Engineer: The target is a MarR/EmrR family transcriptional regulator from Actinomycetes: MADQMSRSELSDELGRQLRTPFDQVLTDSNRLRIQAALHGLPQSGSIRFTALAKALGLSDGNLSAHLAVLAEVGYVSAEETYTGKRRTRWFSATAMGREAFEGHVQALRIIVDSAKLAERD

The starting binder is a nanobody, numbered sequentially along its chain: QVQLQESGGGLVQPGGSLRLSCAASGSISSNNIMGWYRQAPGKQREPVAISESNGRTLYAEPVKGRFTISRDNAQNKVYLQMNSLKPEDTAVYYCWLYDLSTKERSWGQGTQVTVSS

Predicted starting complex, target first:
């Protein structure tokens, strides 16, 4: 077959799917990883600050700043418990945060699936 | 230096509707989140709905299906249509804005919504 510059049309359905918006808060890679970690906790569980920092390899300042943003937009909640006078802060994904994360992952999945289709010959 | 002005609060009977408006002015990047929080007497301020400048919307569970957030990106306005109101929706409703570029947060002064028979 003679080689020729191809001009293509994107299917209406794929074009519509690719317009699925990303979550603007979770486009930050550290906030995405934080939300993913909380989303993955069993039974909508919680995790203390130090364990989350260690698991993600984030400094305390960096994690604290990102958690503040996530809490402000309502994606994360914080609770405190006390052992004697020592405070422990626990973080969990809210229902709003779970929905935001799932929507963001869906937008990413569409792109990943498109890349796999383009690799076919 | 963002200023937020809410309007549209008031007294309404259960089952009624209200529409809140919020206008943002000042230096605002195109990459922002606007939304509504509420605070009932004796309770902590809680998120109600958010609208991202890219068109995404998210709702707290108690208001899903009853409230609709919308925005006018050209004028940096956000609206909250509140339908099927319940006494539990009684609160001061606060507009807020988070500028994702500057990382600045802004709050309005609040507007009272009272749902009472």
């Amino acid at each position: 077959m003679a080689d020729q510059m191809s001009r293509s049309e994107l299917s209406d359905e794929l074009g519509r799917q690719l317009r699925t918006p990303f979550d603007q808060v979770l486009t930050d890679s550290n906030r995405l990883r934080i939300q993913a970690a909380l989303h993955g906790l069993p039974q909508s569980g919680s995790i203390r600050f130090t364990a989350l920092a260690k698991a993600l390899g984030l400094s305390d300042g960096n994690l604290s700043a990102h958690l503040a943003v996530l809490a402000e937009v309502g994606y994360v909640s914080a609770e405190e418990t006390y052992t004697g006078k020592r405070r422990t802060r626990w973080f969990s994904a809210t229902a709003m945060g779970r929905e935001a994360f799932e929507g963001h992952v869906q937008a990413l999945r569409i792109i990943v699936d498109s890349a796999k289709l383009a690799e076919r010959d | 230096q963002v200023q937020l002005q809410e309007s549209g609060g008031g007294l309404v009977q259960p089952g009624g509707s209200l529409r809140l408006s919020c206008a943002a002015s000042g230096s605002i990047s195109s990459n922002n989140i606007m939304g509504w929080y509420r605070q009932a007497p004796g309770k902590q301020r809680e998120p109600v709905a958010i609208s991202e400048s890219n068109g995404r919307t998210l709702y707290a569970e108690p208001v899903k299906g009853r409230f609709t957030i919308s925005r006018d990106n050209a004028q940096n306005k956000v609206y909250l249509q509140m339908n099927s109101l319940k006494p539990e929706d009684t609160a001061v409703y606060y507009c807020w804005l988070y500028d994702l570029s500057t990382k600045e947060r802004s709050w309005g002064q609040g507007t009272q919504v009272t749902v009472s028979s």

Where do they meet?

Analyst: The site combines the target's Pro21 to Gln24 loop with a surface running from Val69 to Tyr75, plus helix residues Met96, Glu99 and Ala100. The binder's CDR2 covers that loop and Tyr75, while CDR3 faces Val69, Glu72 and Val73. All structures and effects here are computed, by comparing predicted interfaces, and none is measured.

Engineer: The first mutant changes binder Arg56 to Phe and Tyr98 to Phe. Arg56 touches target Pro21 and forms a salt bridge with Asp23; Tyr98 touches Val69. Would it bind better or worse?

Analyst: Better, by prediction, so it becomes the template that carries forward. Phe56 lies along target Pro21, Phe22 and Asp23, and Phe98 adds contact with Glu72. Broader packing may outweigh the lost salt bridge, though neither mutation is isolated.

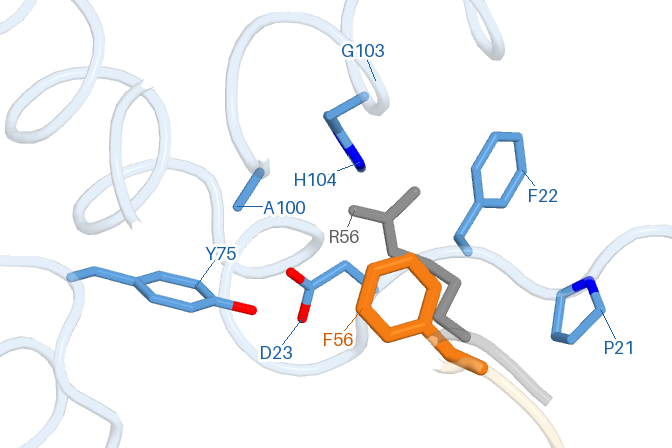
Arg56 to Phe near target Pro21, Phe22 and Asp23, with the old side chain gray, the new one orange and target residues blue. Only one of the repeated predictions is pictured each time, with dashes for its possible hydrogen bonds; some don't hold up in repeat predictions, and the text doesn't count them.

Engineer: Binder Ser53 grazes target Gln24, and Leu58 rests against Tyr75, Met96, Glu99 and Ala100. Would Ser53 to Leu with Leu58 to Met disrupt binding?

Analyst: Yes, predicted binding is severely disrupted, and no reliable complex emerges. Leucine might crowd the loop, or flexible methionine might fit its hydrophobic patch poorly.

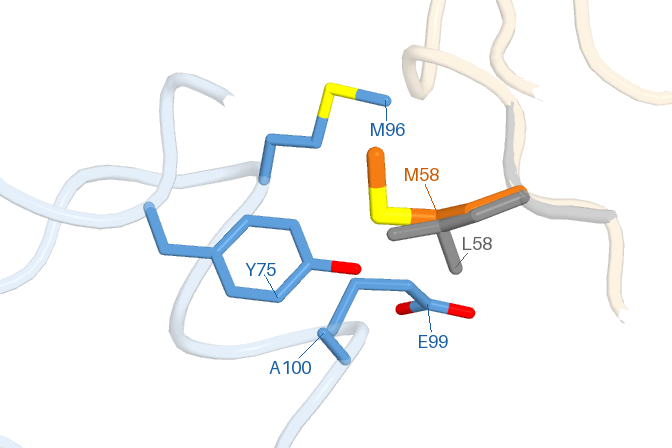
Leu58 to Met, overlaid on the template's pose, near target Tyr75, Met96, Glu99 and Ala100.

Engineer: Binder Glu52 hydrogen-bonds to target Gln24's backbone but sits beside Asp23, another acid. Arg105 pairs with target Glu72. Does the mutant with Glu52 to Trp and Arg105 to Lys hold on more tightly?

Analyst: Seemingly not; its predicted grip loosens drastically, leaving its placement uncertain. Lysine keeps the charge, so bulky tryptophan in a polar spot is the likelier culprit.

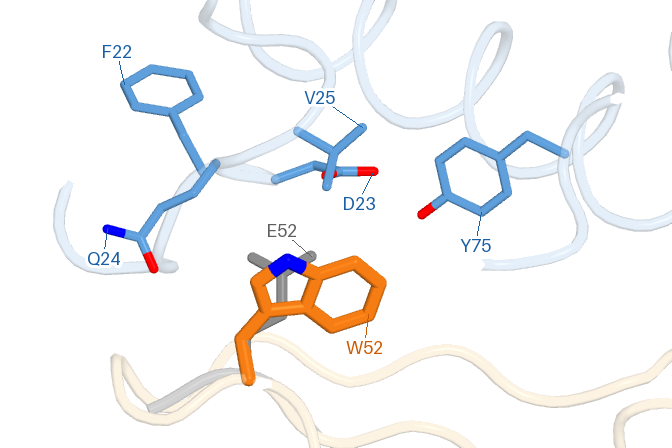
Glu52 to Trp near target Asp23, Gln24 and Tyr75.

Engineer: What about Glu52 to Lys, reversing the charge beside target Asp23, with Lys103 to Leu, where the binder touches target Val69? Better or worse?

Analyst: Far worse, the prediction says. Lys52 forms a salt bridge with target Asp23 and a hydrogen bond with Tyr75, and Leu103 still meets Val69. But the bond to Gln24's backbone disappears, and it may matter more than complementary charge.

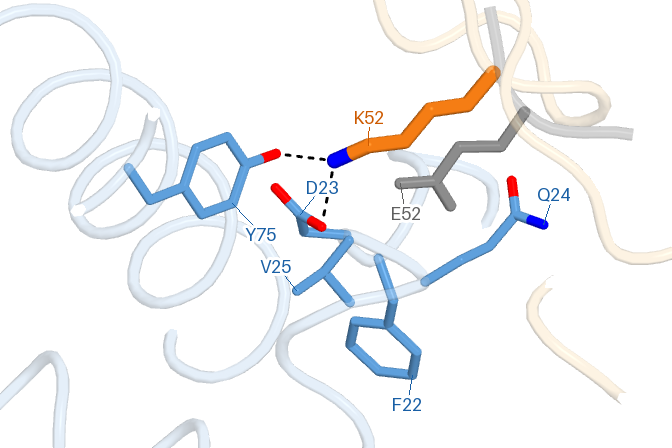
Glu52 to Lys near target Asp23, Gln24 and Tyr75.

Engineer: Would Glu52 to Leu, at that backbone bond, and Leu58 to Val, on the target's Tyr75 and Met96 patch, disrupt binding?

Analyst: Yes, heavily, in the model. Leu52 touches target Asp23 and Gln24, but its side chain cannot hydrogen-bond. The shorter Val58 keeps Tyr75, Met96 and Ala100 while losing Glu99. The missing backbone bond is again a suspect.

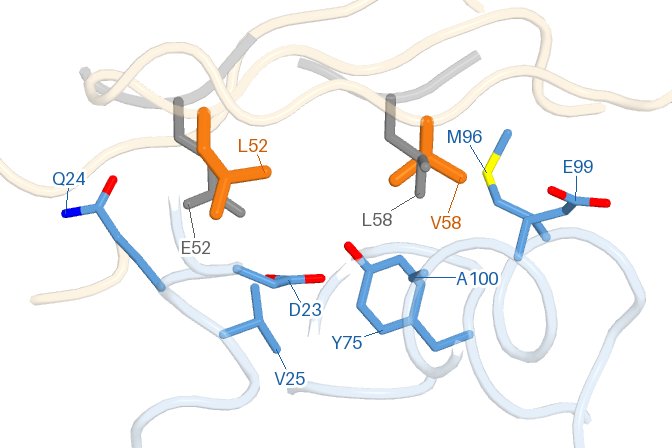
Glu52 to Leu and Leu58 to Val near target Asp23, Gln24, Tyr75 and Met96.

Engineer: Binder Asn54 touches target Pro21 and Gln24 and hydrogen-bonds to Phe22's backbone; Gly55 just brushes Pro21. Do Asn54 to Arg and Gly55 to Ser tighten the hold?

Analyst: Seemingly not; the modelled grip loosens. Arg54 retains only target Gln24, and Ser55 makes no lasting contact. A short amide probably suits the loop's backbone better, though losing glycine could also strain the binder's turn.

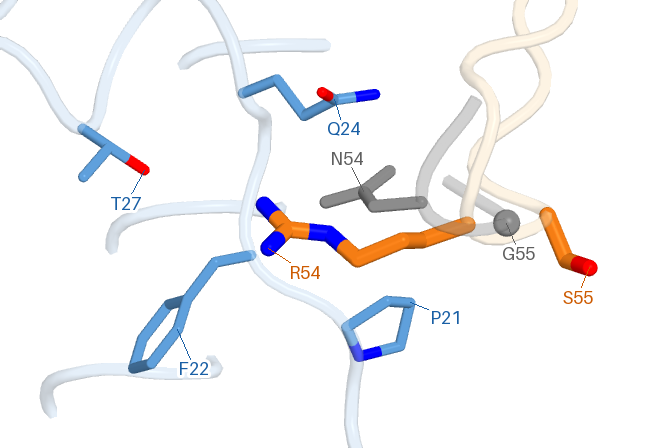
Asn54 to Arg and Gly55 to Ser near target Pro21, Phe22 and Gln24.

Engineer: Now Ile33 to Val, where the binder skims target Val25 and Val73, together with Leu58 to Met on the Tyr75 patch. Better or worse?

Analyst: Much worse, apparently, with no dependable binding position predicted. Both mutants carrying Met58 fare this way, which casts suspicion on it, although each has another mutation.

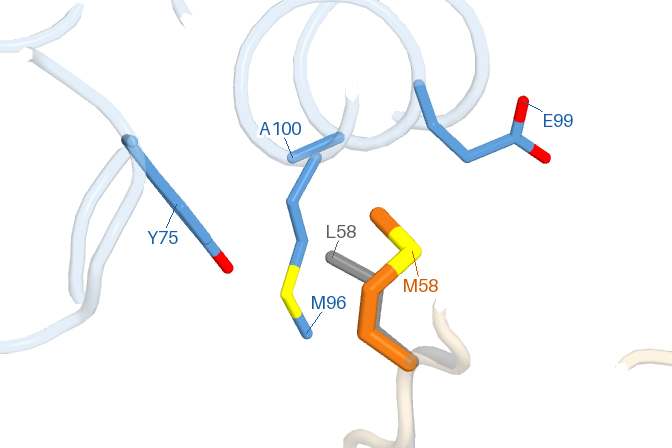
Leu58 to Met, superimposed on the template's pose, near target Tyr75, Met96, Glu99 and Ala100.

Engineer: Would Glu52 to Gln, beside target Asp23 and Gln24, and Leu58 to Ile, against Tyr75, Met96, Glu99 and Ala100, disrupt binding?

Analyst: No, they enhance predicted binding, and this is the new template. Gln52 keeps the bond to target Gln24's backbone and replaces repulsion from Asp23 with a hydrogen bond. Ile58 holds Tyr75, Met96 and Ala100. It loses Glu99, as valine does, so that contact looks dispensable. Removing the charge while keeping the shape plausibly helps, but the mutations share the credit.

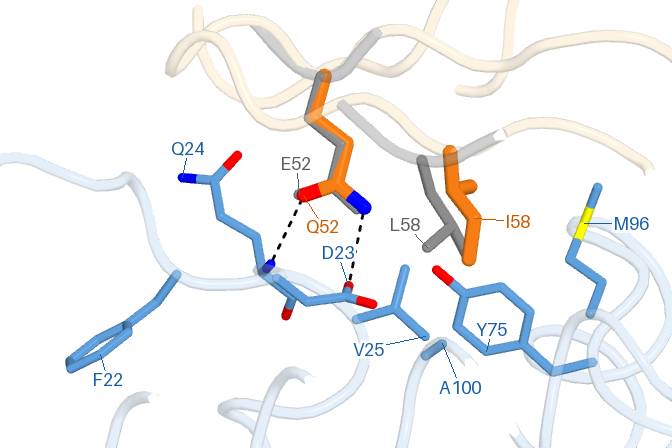
Glu52 to Gln and Leu58 to Ile near target Asp23, Gln24, Tyr75 and Met96.

Engineer: Binder Asn32 has no regular partner, and Leu100 only skims target Gln24, Val25 and Val69. Does the mutant with Asn32 to Tyr and Leu100 to Tyr hold on more tightly?

Analyst: Seemingly not; its computed grip loosens sharply. Tyr100 reaches target Val25, while Tyr32 finds no steady partner. Binder Trp96 also loses its hydrogen bond and packing with target Glu72, suggesting a disturbance beyond the mutated positions.

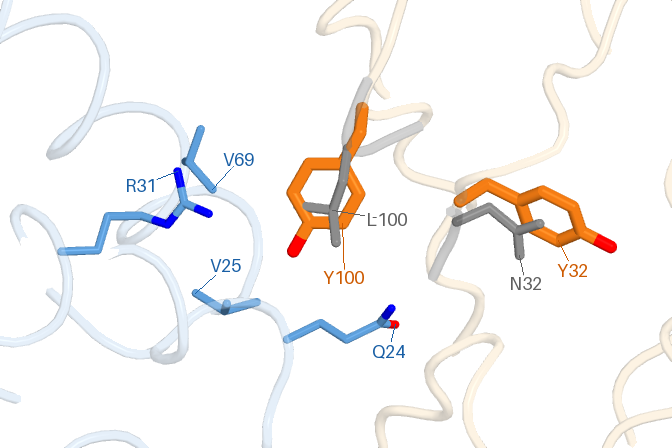
Leu100 to Tyr and Asn32 to Tyr near target Gln24, Val25, Arg31 and Val69.

Engineer: Suppose that lightly engaged Leu100 goes to Tyr alongside Ser29 to Asp, a binder position with no steady contact. Better or worse?

Analyst: Neither; predicted binding is similar, and the template stays. Tyr100 leans against target Gln24, and Asp29 remains unengaged. Tyr100 therefore seems tolerable, pointing to Tyr32 as the previous mutant's problem.

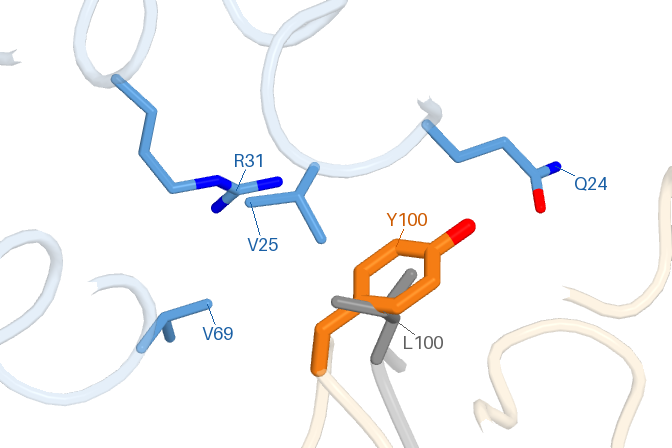
Leu100 to Tyr near target Gln24, Val25, Arg31 and Val69.

Engineer: Would Asn32 to Tyr and Leu100 to Tyr disrupt binding if joined by Tyr59 to Arg, where the binder grazes target Met96 and Glu99?

Analyst: Yes, the predicted loss is large. Tyr100 meets target Gln24 and Val25, Arg59 stays marginal, and Tyr32 still lacks a partner. The contacts don't explain the drop; perhaps Tyr32 distorts CDR1.

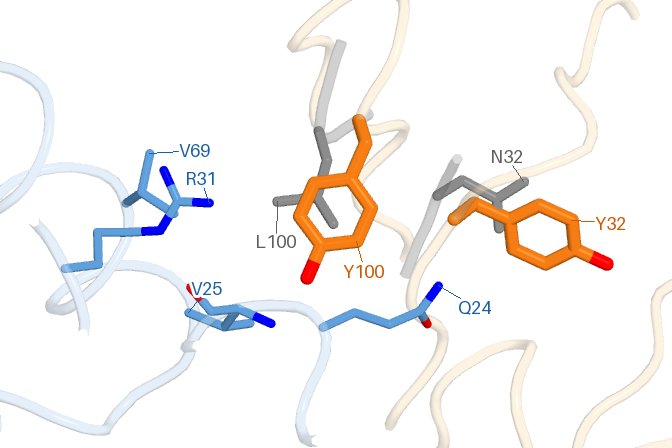
Asn32 to Tyr and Leu100 to Tyr beside target Gln24, Val25 and Val69.

Engineer: Next come Asp99 to Asn, Leu100 to Tyr and Lys103 to Gly. Binder Asp99 has no steady partner, Leu100 makes its glancing contacts, and Lys103 touches target Val69. Is the hold tighter?

Analyst: Seemingly yes, in the prediction, and this becomes the template. Tyr100 rests against target Gln24, while binder Asn99 and Gly103 make no lasting contact. Binder Ser53 gains a hydrogen bond to Gln24, and Phe98 reaches Val73. Since Tyr100 brings no gain alongside Asp29, the other mutations may help by letting CDR3 settle differently.

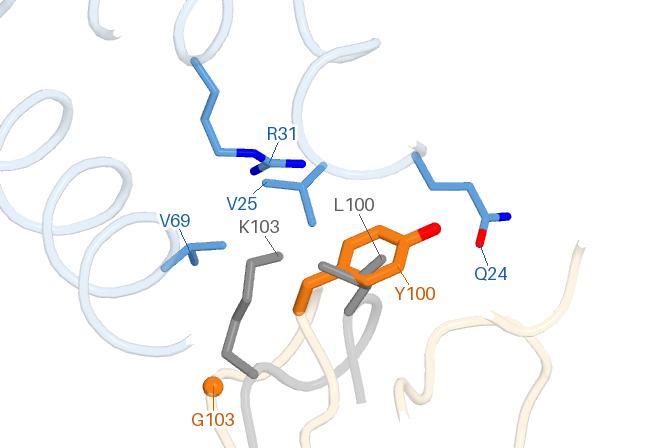
Leu100 to Tyr and Lys103 to Gly near target Gln24, Val25 and Val69.

Engineer: Binder Ser53 now bonds to target Gln24, and Asn54 touches Pro21 and Gln24 while bonding to Phe22's backbone. Would binding be better or worse after Ser53 to Thr and Asn54 to Leu?

Analyst: Worse, as modelled. Both new residues bond to target Gln24 through their backbones, but Leu54 gives up Pro21 and the Phe22 bond. Arg54 loses the same contacts, which supports a specific role for asparagine.

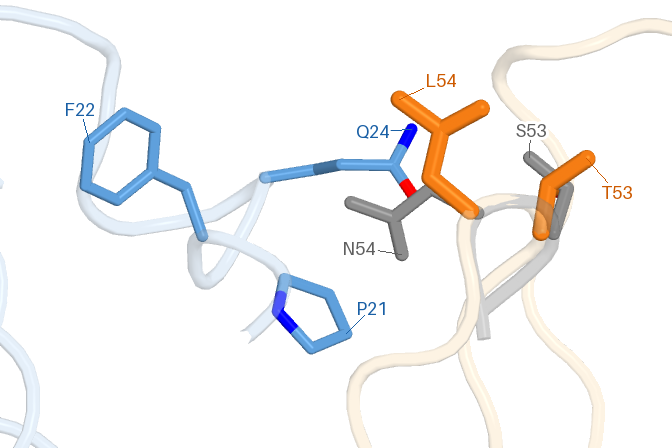
Ser53 to Thr and Asn54 to Leu near target Pro21, Phe22 and Gln24.

Engineer: Binder Gln52 bonds to target Asp23 and Gln24, and Phe56 covers Pro21 through Asp23. Would Gln52 to Glu with Phe56 to Ser disrupt binding?

Analyst: Yes, predicted binding weakens. Glu52 keeps the backbone bond and adds one to target Tyr75, but again puts negative charge beside Asp23. Little Ser56 reaches only Pro21. Repulsion and reduced coverage could both contribute.

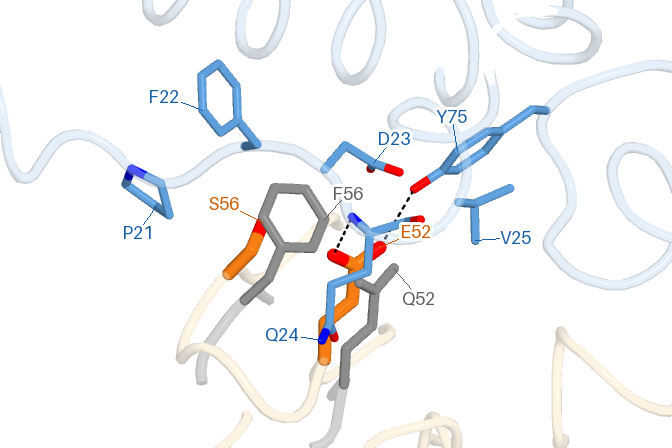
Gln52 to Glu and Phe56 to Ser near target Pro21, Phe22, Asp23 and Gln24.

Engineer: Take Phe56 to Val on that loop, Tyr100 to Phe against target Gln24, and Arg105 to Leu at the salt bridge with Glu72. Does this mutant hold on more tightly?

Analyst: Seemingly not; its expected grip is far looser. Phe100 keeps target Gln24, but Val56 reaches only Pro21. Leu105 touches Glu72 without pairing with its charge, and binder Trp96 loses Glu72 too. Leaving that acid without these partners probably costs a good deal.

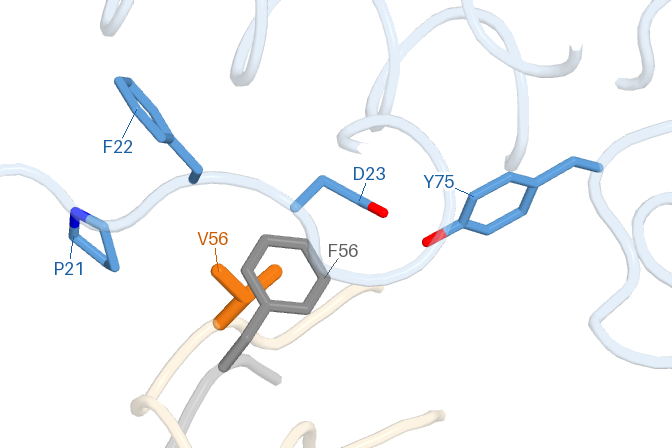
Phe56 to Val near target Pro21, Phe22, Asp23 and Tyr75.

Engineer: And Gln52 to Leu, Phe56 to Arg and Arg105 to Gln, changing the binder's partners for target Gln24, Asp23, Pro21 and Glu72? Better or worse?

Analyst: Far worse, with no convincing complex predicted. Arg56 is compatible with the starting pose, so the likelier causes are losing position 52's hydrogen bonding and position 105's charge.

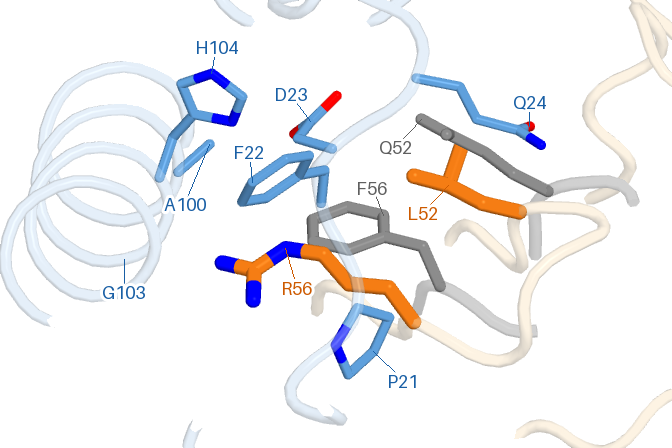
Gln52 to Leu and Phe56 to Arg near target Pro21, Phe22, Asp23 and Gln24.

Engineer: Binder Phe56 spans target Pro21 through Asp23, while Tyr59 grazes Met96 and Glu99. Would Phe56 to Asn with Tyr59 to Phe disrupt binding?

Analyst: No, predicted binding looks undisturbed, and the template stays. Asn56 keeps target Pro21 and hydrogen-bonds to Asp23, while Phe59 remains peripheral. That bond, which Ser56 and Val56 lack, may compensate for the missing ring.

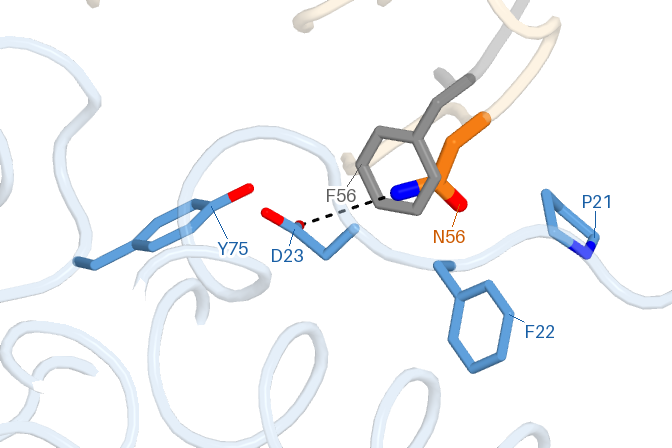
Phe56 to Asn near target Pro21, Phe22, Asp23 and Tyr75.

Engineer: Which design comes out best overall?

Analyst: The one carrying Glu52 to Gln, Arg56 to Phe, Leu58 to Ile, Tyr98 to Phe, Asp99 to Asn, Leu100 to Tyr and Lys103 to Gly. It is predicted to bind far better than the start, with a confidently modelled interface: QVQLQESGGGLVQPGGSLRLSCAASGSISSNNIMGWYRQAPGKQREPVAISQSNGFTIYAEPVKGRFTISRDNAQNKVYLQMNSLKPEDTAVYYCWLFNYSTGERSWGQGTQVTVSS

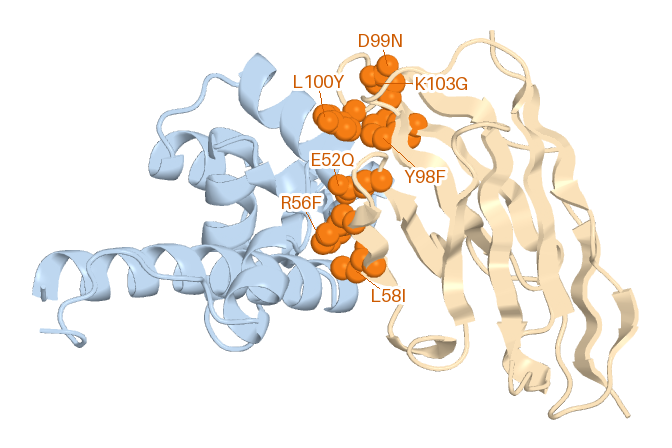
The whole final complex, with the target pale blue, the binder pale orange and side chains that differ from the start as orange spheres.

Engineer: So what does this target want from a binder?

Analyst: Along the target's Pro21 to Gln24 loop, the predictions favor compact, neutral hydrogen bonders: binder Gln52 for Asp23 and Gln24's backbone, Ser53 for Gln24, and Asn54 for Phe22's backbone. Position 56 does best engaging both Pro21 and Asp23, with phenylalanine or asparagine.

The target's hydrophobic surfaces favor branched Ile58 against Tyr75, Met96 and Ala100, and the aromatic Trp96 and Phe98 around Val69 and Val73. Its acids are met by positive partners, binder Arg105 for Glu72 and Lys64 for Glu99, although Lys64 is never varied.

Because the mutations come in groups, the warnings are inferences. The predictions disfavor bulky, charged or purely hydrophobic residues at binder position 52, arginine or leucine at 54, methionine at 58, tyrosine at 32, and losing the charge at 105.